Engineer: A binder at this site has to cover exposed leucine, methionine and tryptophan side chains while accommodating the charged and polar groups around them. The target is a GntR family regulatory protein from Micromonosporaceae, possibly a single domain, and the binder is a nanobody, numbered sequentially.

Target sequence: MPVKPKWEQLVDHLRSQIESGELSPGDQLPSTAQLREQHNVSTTVVRRAILMLQMQGIVQGVHGLGVFVADRDEAAGS

Starting nanobody: QVQLQESGGGLVQAGGSLRLSCAASEHLSDDDVMGWFRQAPGKEREFVAAIYGSGTGAYYADSVKGRFTISRDNAKRTQYLQMSSLKPEDTAVYYCAALIPDDDSDYDDAMEYWGQGTQVTVSS

Structure prediction before any mutation:
């Protein structure tokens, strides 16, 4: 069986945490430094994984604050 | 500022194939992500597929996995969505999107760009 790239493994791991409720809408994801240490991966791998999650709409960046689990269609009035 | 232009939409019978194209006005880097979303009438816009700028590392929504393939031609600054085994449920406006990270900050400042959309209609 081919081994998945590290960025995909990280994407799948973080998605699993969100789907299980371990990370809830509005929770902040660990920082780049924390993810690097926790998963023993490079900064590039972390950035690729987070960007793919952002593209899917699963997480969102908040300027100056970090990356957060996205709320499903909960934005009232928009 | 990046501009995205979709093309290749149209009317096709169920079981048929279409290839959508999305041209970018500027060269995108290997670290950017480009992708496709779709929105059917009365439904929320939904993710379809995405690919890193390197042309490696594609990710698909479960509803299209095995039927759609995303690819890039960086020399032409164009990404493609090859759609096969089309179903009436695939009828939607398809949007090209790009997510471009800011080199001076982490992923939380990535710039988001969208095309105008191209209609795909799959008749039964």
């Amino acid at each position: 069986m081919p081994v998945k790239p590290k960025w995909e493994q990280l994407v799948d791991h973080l998605r699993s945490q969100i789907e299980s409720g371990e990370l809830s809408p509005g929770d902040q994801l660990p920082s780049t430094a924390q993810l690097r240490e926790q998963h023993n991966v490079s900064t590039t791998v972390v950035r690729r994984a987070i960007l793919m999650l952002q593209m899917q709409g699963i997480v969102q960046g908040v300027h100056g604050l970090g990356v957060f689990v996205a709320d499903r269609d909960e934005a009232a009035g928009s | 500022q990046v501009q995205l232009q979709e093309s290749g939409g149209g009317l096709v019978q169920a079981g048929g194939s279409l290839r959508l194209s999305c041209a970018a006005s500027e060269h995108l880097s290997d670290d950017d992500v480009m992708g496709w979303f779709r929105q059917a009438p009365g439904k929320e816009r939904e993710f379809v597929a995405a690919i890193y700028g390197s042309g490696t590392g594609a990710y698909y929504a479960d509803s299209v996995k095995g039927r759609f393939t995303i690819s890039r031609d960086n020399a032409k600054r164009t990404q493609y969505l090859q759609m096969s085994s089309l179903k009436p449920e695939d009828t939607a406006v398809y949007y090209c999107a790009a997510l471009i990270p800011d080199d001076d900050s982490d992923y939380d400042d990535a710039m988001e760009y969208w095309g105008q959309g191209t209609q795909v209609t799959v008749s039964s």

Analyst: Every structure and outcome here is computed, and none is measured. Each mutant is compared with the template, the best design so far.

Engineer: What is the expected outcome of Y107S relative to the starting template?

Analyst: Likely comparable, so the template stays. In CDR3, the tyrosine only grazes target V67 and the serine only grazes target R47, so little contact is at stake.

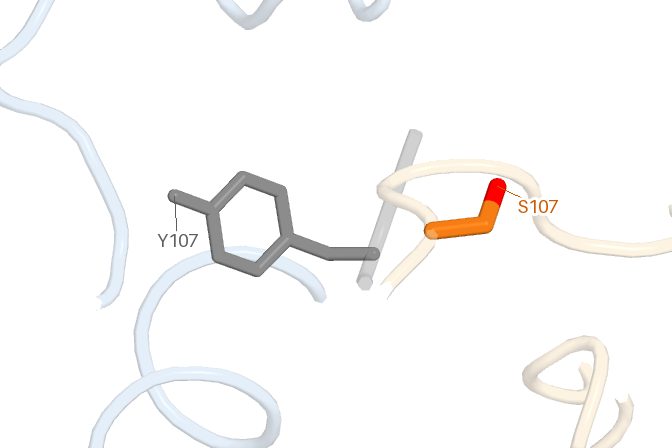
Y107S, with the old binder overlaid on the new pose; old side chains are gray, new ones orange and target residues blue, though none is near enough to draw here. Throughout, dashed lines are the polar contacts of just the one model drawn; the text counts only contacts that most of the models share.

Engineer: Tell me whether D109E affects binding.

Analyst: It doesn't appear to in the prediction, and D109 stays. Either acid at this CDR3 position lies against target H63 and hydrogen-bonds to it, so the extra methylene seems to be tolerated without adding anything.

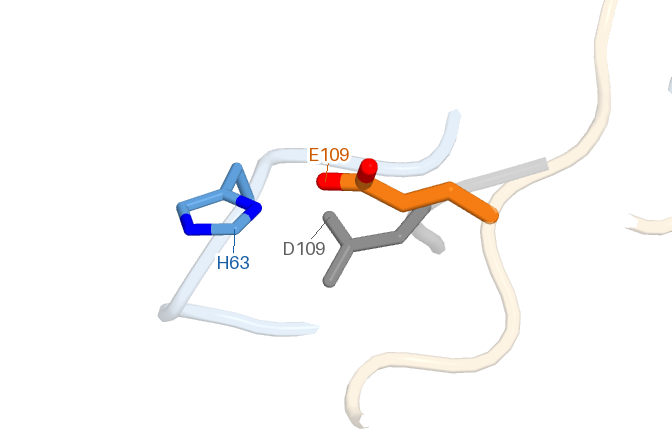
D109E beside target H63.

Engineer: Does Y52F push affinity up or down?

Analyst: Up, by a large predicted margin, and this mutant becomes the template. Both rings sit in CDR2 against target W7, R48 and M52. Removing the hydroxyl gives up a hydrogen bond to the target's R48 backbone, while binder Y59 gains contact with target E8. Possibly the hydroxyl costs more to bury than its bond repays, or holds the ring in a poorer position.

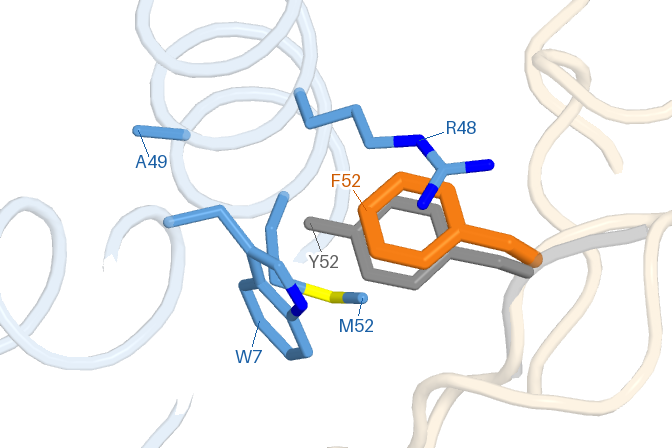
Y52F among target W7, R48, A49 and M52.

Engineer: Does S54K/Y107A improve recognition of the target?

Analyst: No, predicted recognition worsens greatly, and both edits are dropped. Before and after, CDR2 position 54 only brushes target R48, and position 107 only brushes target V67. Binder V33 loses its contact with target M52, but the local contacts don't explain so large a fall or single out either edit.

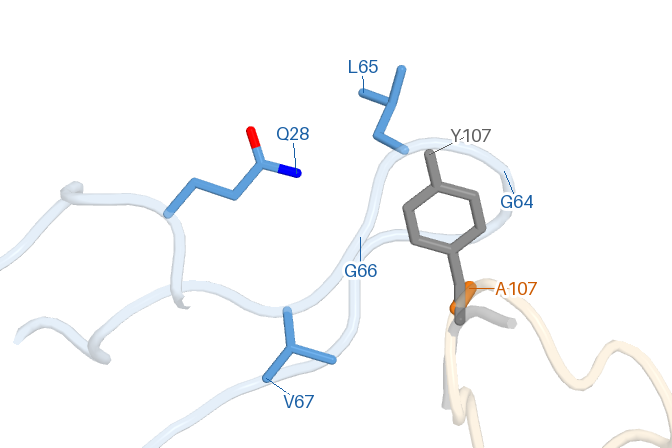
Y107A near target Q28, G64, L65, G66 and V67.

Engineer: Give me the expected outcome of D106G/D108F.

Analyst: Likely improved, and both CDR3 edits enter the template. D108 only skims target G61, V62 and V67, whereas F108 rests on target I50 and V67 and hydrogen-bonds through its backbone to target Q54. G106 gives up a faint contact with target T32, and binder D109 adds a bond to the target's H63 backbone. Covering nonpolar surface with a ring plausibly helps, though the glycine's share can't be separated.

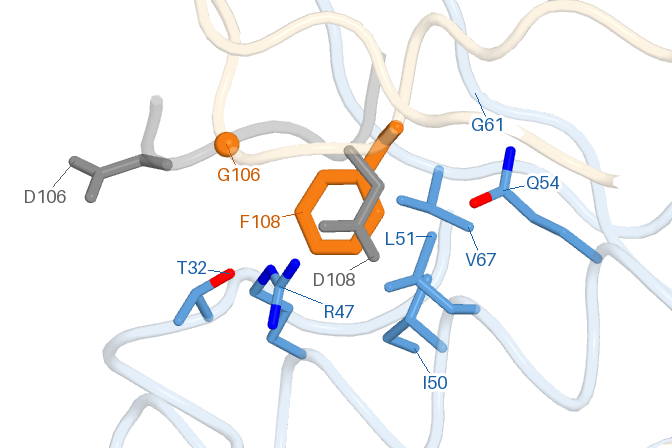
D106G/D108F with target T32, R47, I50, Q54 and V67.

Engineer: Does F52Y/S105Y change how the nanobody binds?

Analyst: It seems to: modelled binding weakens sharply, so the template stands. There, F52 meets target W7, R48 and M52, and S105 in CDR3 hardly reaches target H63. The mutant has no reliable placement from which to read contacts. The restored hydroxyl is a suspect, given Y52F, but the added bulk at 105 may contribute.

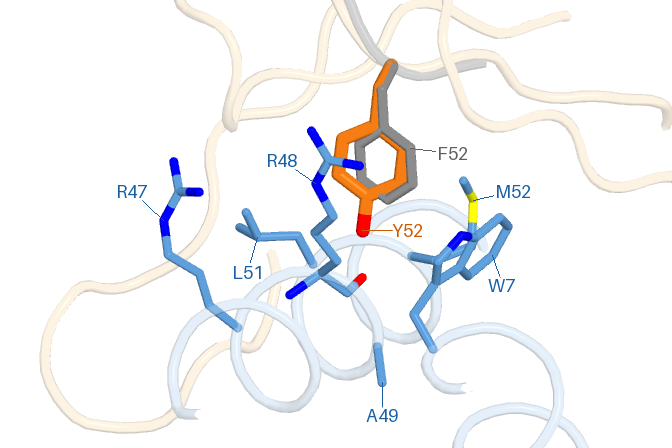
F52Y overlaid on the template's pose, near target W7, R48 and M52.

Engineer: Which way does V33A/G57W move affinity?

Analyst: Far down, by prediction, and neither edit is kept. In CDR1, V33 covers target M52 and M55, while alanine meets target L51 instead. In CDR2, tryptophan reaches target P5 and W7, where glycine makes only glancing contact. Meanwhile binder Y59 leaves target D12, binder D62 loses its salt bridge to target R15, and F108 loses its bond to target Q54. Either edit could be shifting the whole binder.

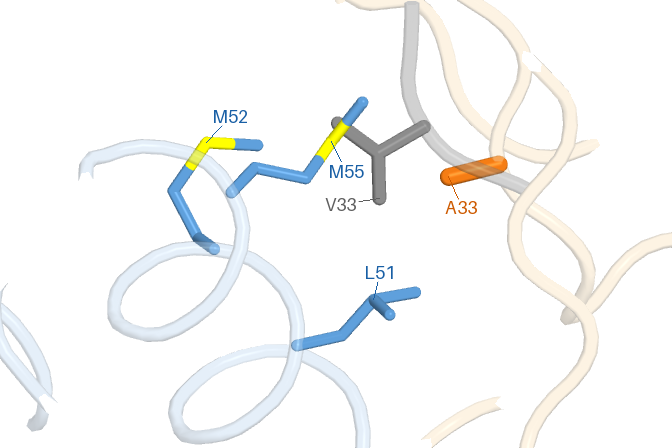
V33A beside target L51, M52 and M55.

Engineer: Does P101L confer better recognition?

Analyst: No, computed recognition worsens, so proline stays. Both residues contact target L51 from CDR3, but the salt bridge from binder D62 to target R15 disappears. Proline's restricted backbone may hold the loop in a shape that leucine does not maintain.

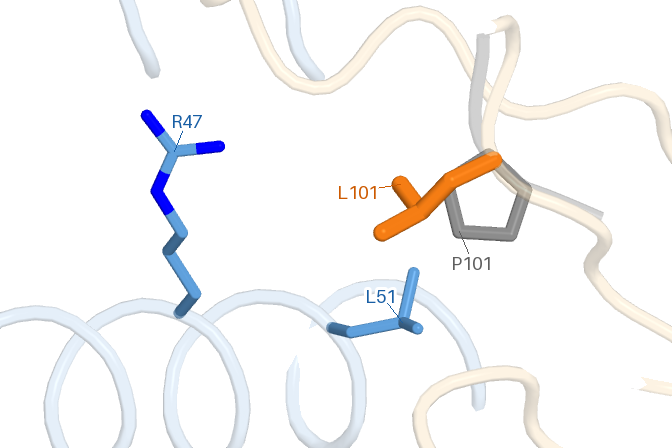
P101L beside target R47 and L51.

Engineer: How is F52M expected to compare with the template?

Analyst: Likely impaired, and F52 is retained. Methionine meets the same target residues, W7, R48 and M52. Binder Y59 trades contact with target D12 for R15, and binder D103 gains a salt bridge to target R47, but D62 loses its bridge and F108 leaves target I50. I infer that a flat, rigid ring fills this spot better than a flexible chain.

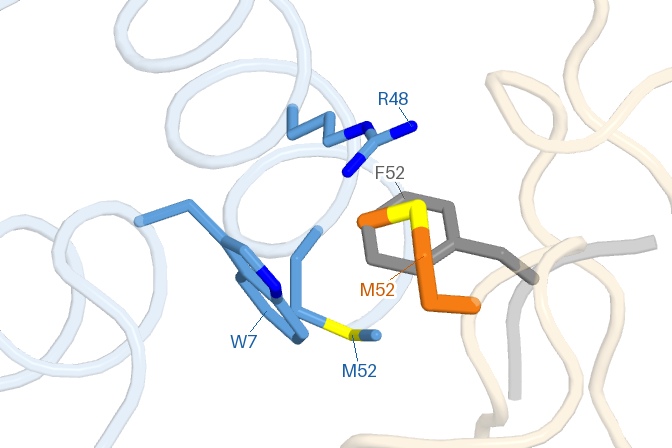
F52M among target W7, R48 and M52.

Engineer: Tell me whether F52Y/D104N has an effect on binding.

Analyst: It seems to: predicted binding is much weaker, and the pair is discarded. CDR3 position 104 has no lasting target contact either way. Tyrosine keeps the ring's contacts and regains the bond to the target's R48 backbone, yet binder Y59 loses target E8 and D12, including a hydrogen bond to the latter. This mirrors Y52F and points to the hydroxyl, although D104N isn't tested alone.

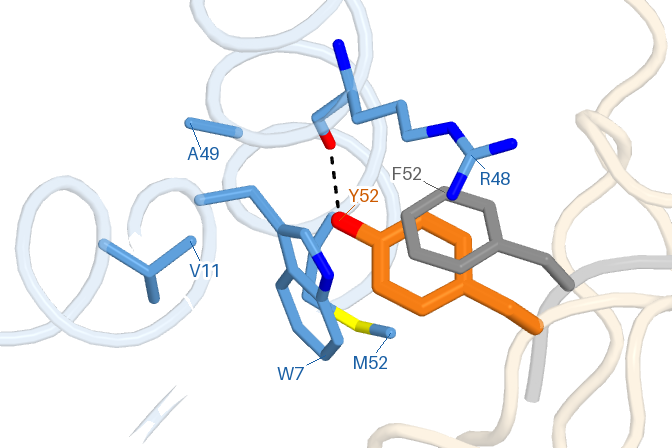
F52Y among target W7, V11, R48, A49 and M52.

Engineer: In your view, does G35V/A97V raise or lower affinity?

Analyst: It lowers predicted affinity steeply, so the template is unchanged. G35 in CDR1 and A97 at the base of CDR3 both lie just within reach of target M55, and the mutant finds no dependable pose. Branched side chains may crowd the space for that methionine or disturb the nanobody's own packing.

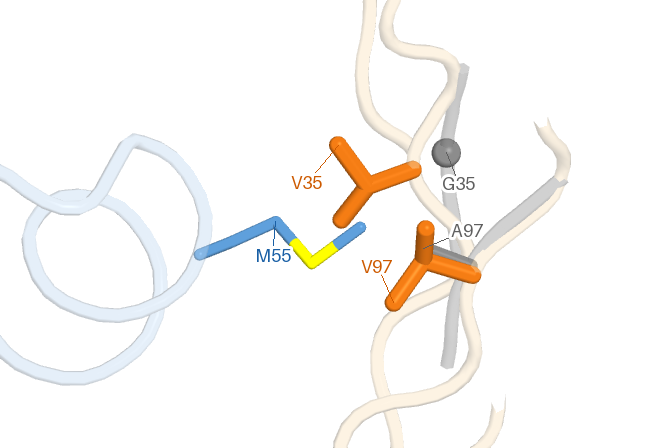
G35V/A97V overlaid on the template's pose, beside target M55.

Engineer: Is the target better recognized with L99W/Y107R?

Analyst: No, modelled recognition is far worse, and neither CDR3 edit carries forward. L99 contacts target L51, Q54 and M55, while tryptophan misses Q54. Arginine reaches target H63, where Y107 has no stable contact in this template. Binder D109 loses its bond to the H63 backbone, and binder Y59 and D62 lose their respective packing on target D12 and bridge to target R15. The indole may be too large, but arginine could share the blame.

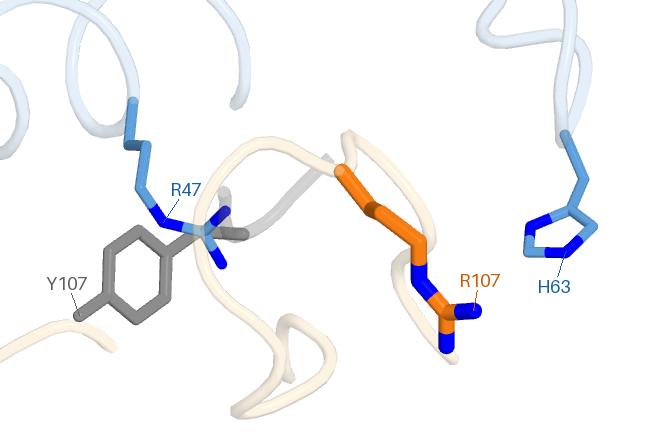
Y107R near target R47 and H63, with the old binder overlaid on the new pose.

Engineer: Report the expected outcome of S105D/D109S.

Analyst: Likely comparable, so the template stays. Position 105 loses its light touch on target H63, and serine at 109 gives up the aspartate's packing and both hydrogen bonds there. Binder D103 picks up a bond to that histidine, which may compensate.

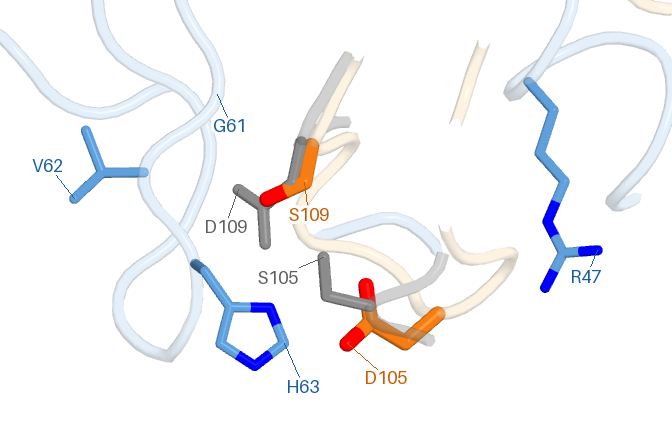
S105D/D109S near target R47, G61, V62 and H63.

Engineer: Does F52K affect binding?

Analyst: It seems to: computed binding weakens drastically, and F52 stays. No trustworthy pose replaces the ring's contacts with target W7, R48 and M52. Lysine would put a positive charge in a largely nonpolar spot beside an arginine, which is probably costly.

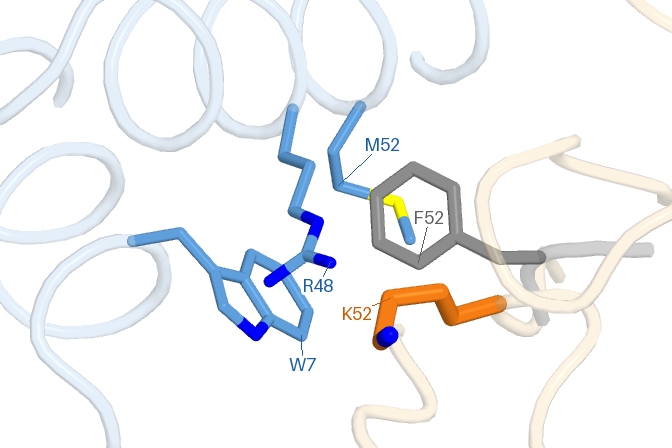
F52K with target W7, R48 and M52.

Engineer: Does M34L/D109K send affinity up or down?

Analyst: Neither direction, the prediction suggests, and the edits are left out. CDR1 position 34 grazes target M55 with either side chain. Lysine at 109 abandons all of the aspartate's contacts with target H63, which suggests that those bonds contribute little net benefit.

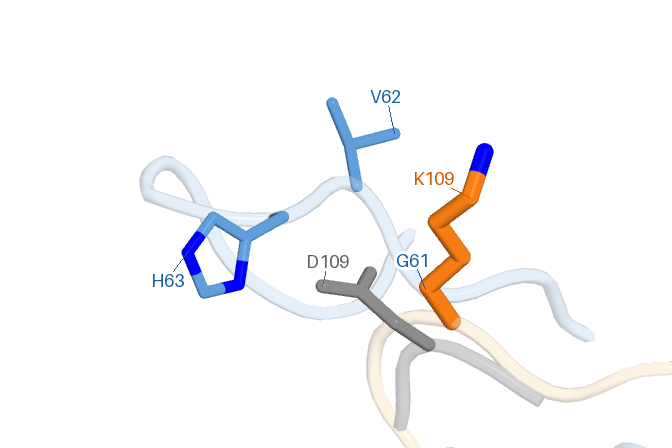
D109K near target G61, V62 and H63.

Engineer: Does G35L/F52L improve recognition?

Analyst: No, predicted recognition falls a long way, and the template holds. The mutant can't be placed with confidence. Leucine at 35 adds bulk where glycine just reaches target M55, and leucine at 52 removes the ring from target W7, R48 and M52. Either could hurt, in line with the earlier mutants at these positions.

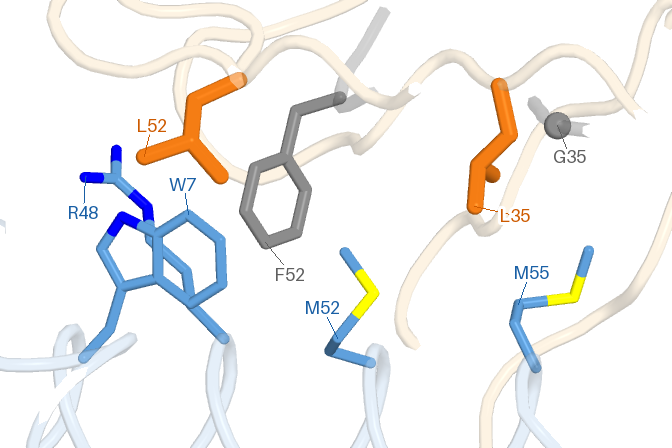
G35L/F52L with target W7, R48, M52 and M55.

Engineer: What outcome is expected for A110T/E112R?

Analyst: Likely improved, and this mutant becomes the template. In CDR3, E112 has no persistent target contact, whereas arginine lies against target M55 and hydrogen-bonds to the backbone of target Q54 and M55. Its long side chain can cover nonpolar surface while donating bonds to carbonyls, which glutamate cannot do. Threonine keeps alanine's faint contact with target Q54 and adds one with L51. Binder A50 also gains target M55, though binder E44 comes near the like-charged target D73. The contacts suggest arginine matters more, but neither edit is isolated.

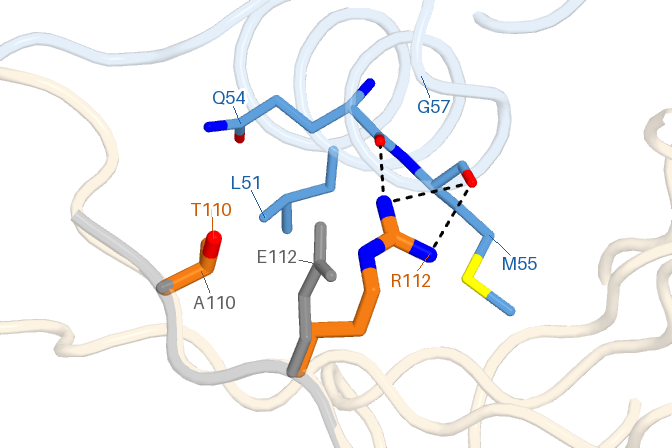
A110T/E112R beside target L51, Q54, M55 and G57.

Engineer: Tell me whether Y107S affects binding on this template.

Analyst: It isn't predicted to, so tyrosine stays. The ring now lies along target G64, L65 and G66, while serine only brushes target H63. That packing appears dispensable.

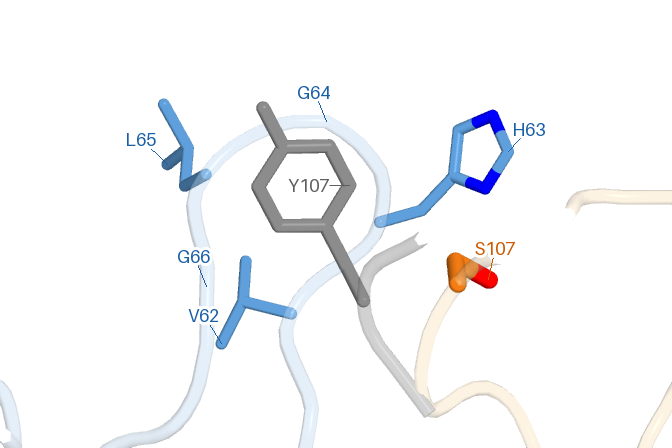
Y107S near target V62, H63, G64, L65 and G66.

Engineer: Would M111K push affinity up or down?

Analyst: Neither way, as modelled, and M111 stays. Neither side chain at this CDR3 position keeps contact with the target, which may be why the charge is tolerated.

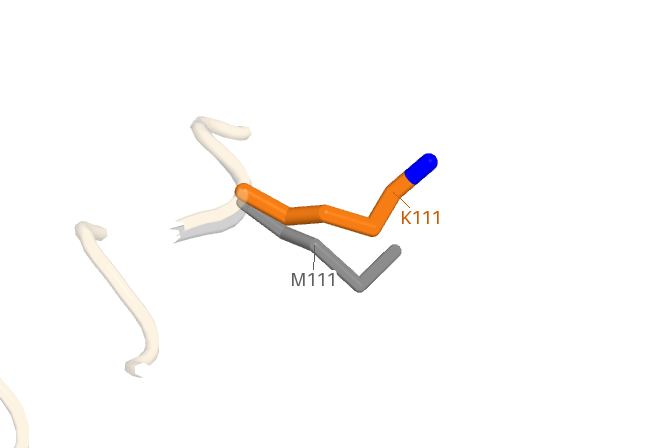
M111K, with no target residue near enough to draw.

Engineer: Which design is best overall?

Analyst: The one carrying Y52F/D106G/D108F/A110T/E112R. It is predicted to bind far better than the start, with a confidently modelled interface.

Final sequence: QVQLQESGGGLVQAGGSLRLSCAASEHLSDDDVMGWFRQAPGKEREFVAAIFGSGTGAYYADSVKGRFTISRDNAKRTQYLQMSSLKPEDTAVYYCAALIPDDDSGYFDTMRYWGQGTQVTVSS

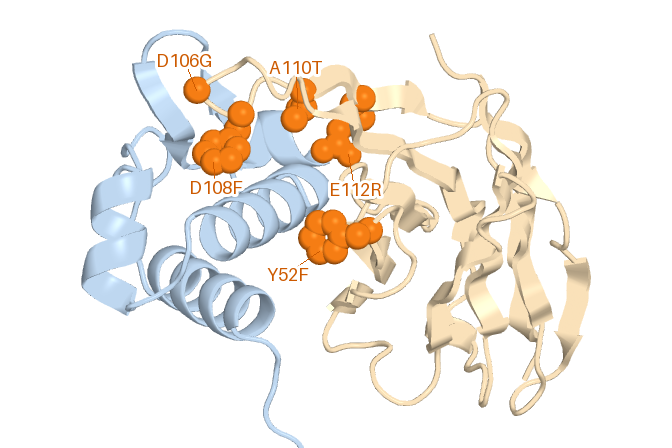
The final complex, with the target pale blue, the binder pale orange and side chains that differ from the start as orange spheres.

Engineer: What does this target want from a binder?

Analyst: The predictions favor closely fitted nonpolar cover for target W7, L51, M52 and M55. The clearest preference is phenylalanine at binder position 52, over tyrosine, methionine or lysine. Binder V33, F37, A50, L99 and P101 complete that surface. At its edge, binder Y59 hydrogen-bonds to target D12 and R15, and binder D62 pairs with R15.

In CDR3 they favor an aromatic at 108 against target I50 and V67, together with G106, and arginine at 112 against the target's Q54 and M55 backbone, together with T110. Binder positions 109 and 111 look permissive, and 107 accepts serine.

They disfavor a hydroxyl or positive charge at 52, leucine at 101 and, on the evidence of paired edits only, more bulk at 35, 57, 97 or 99 or less at 33. Here a new hydrogen bond or salt bridge is not expected to make up for a poorer nonpolar fit.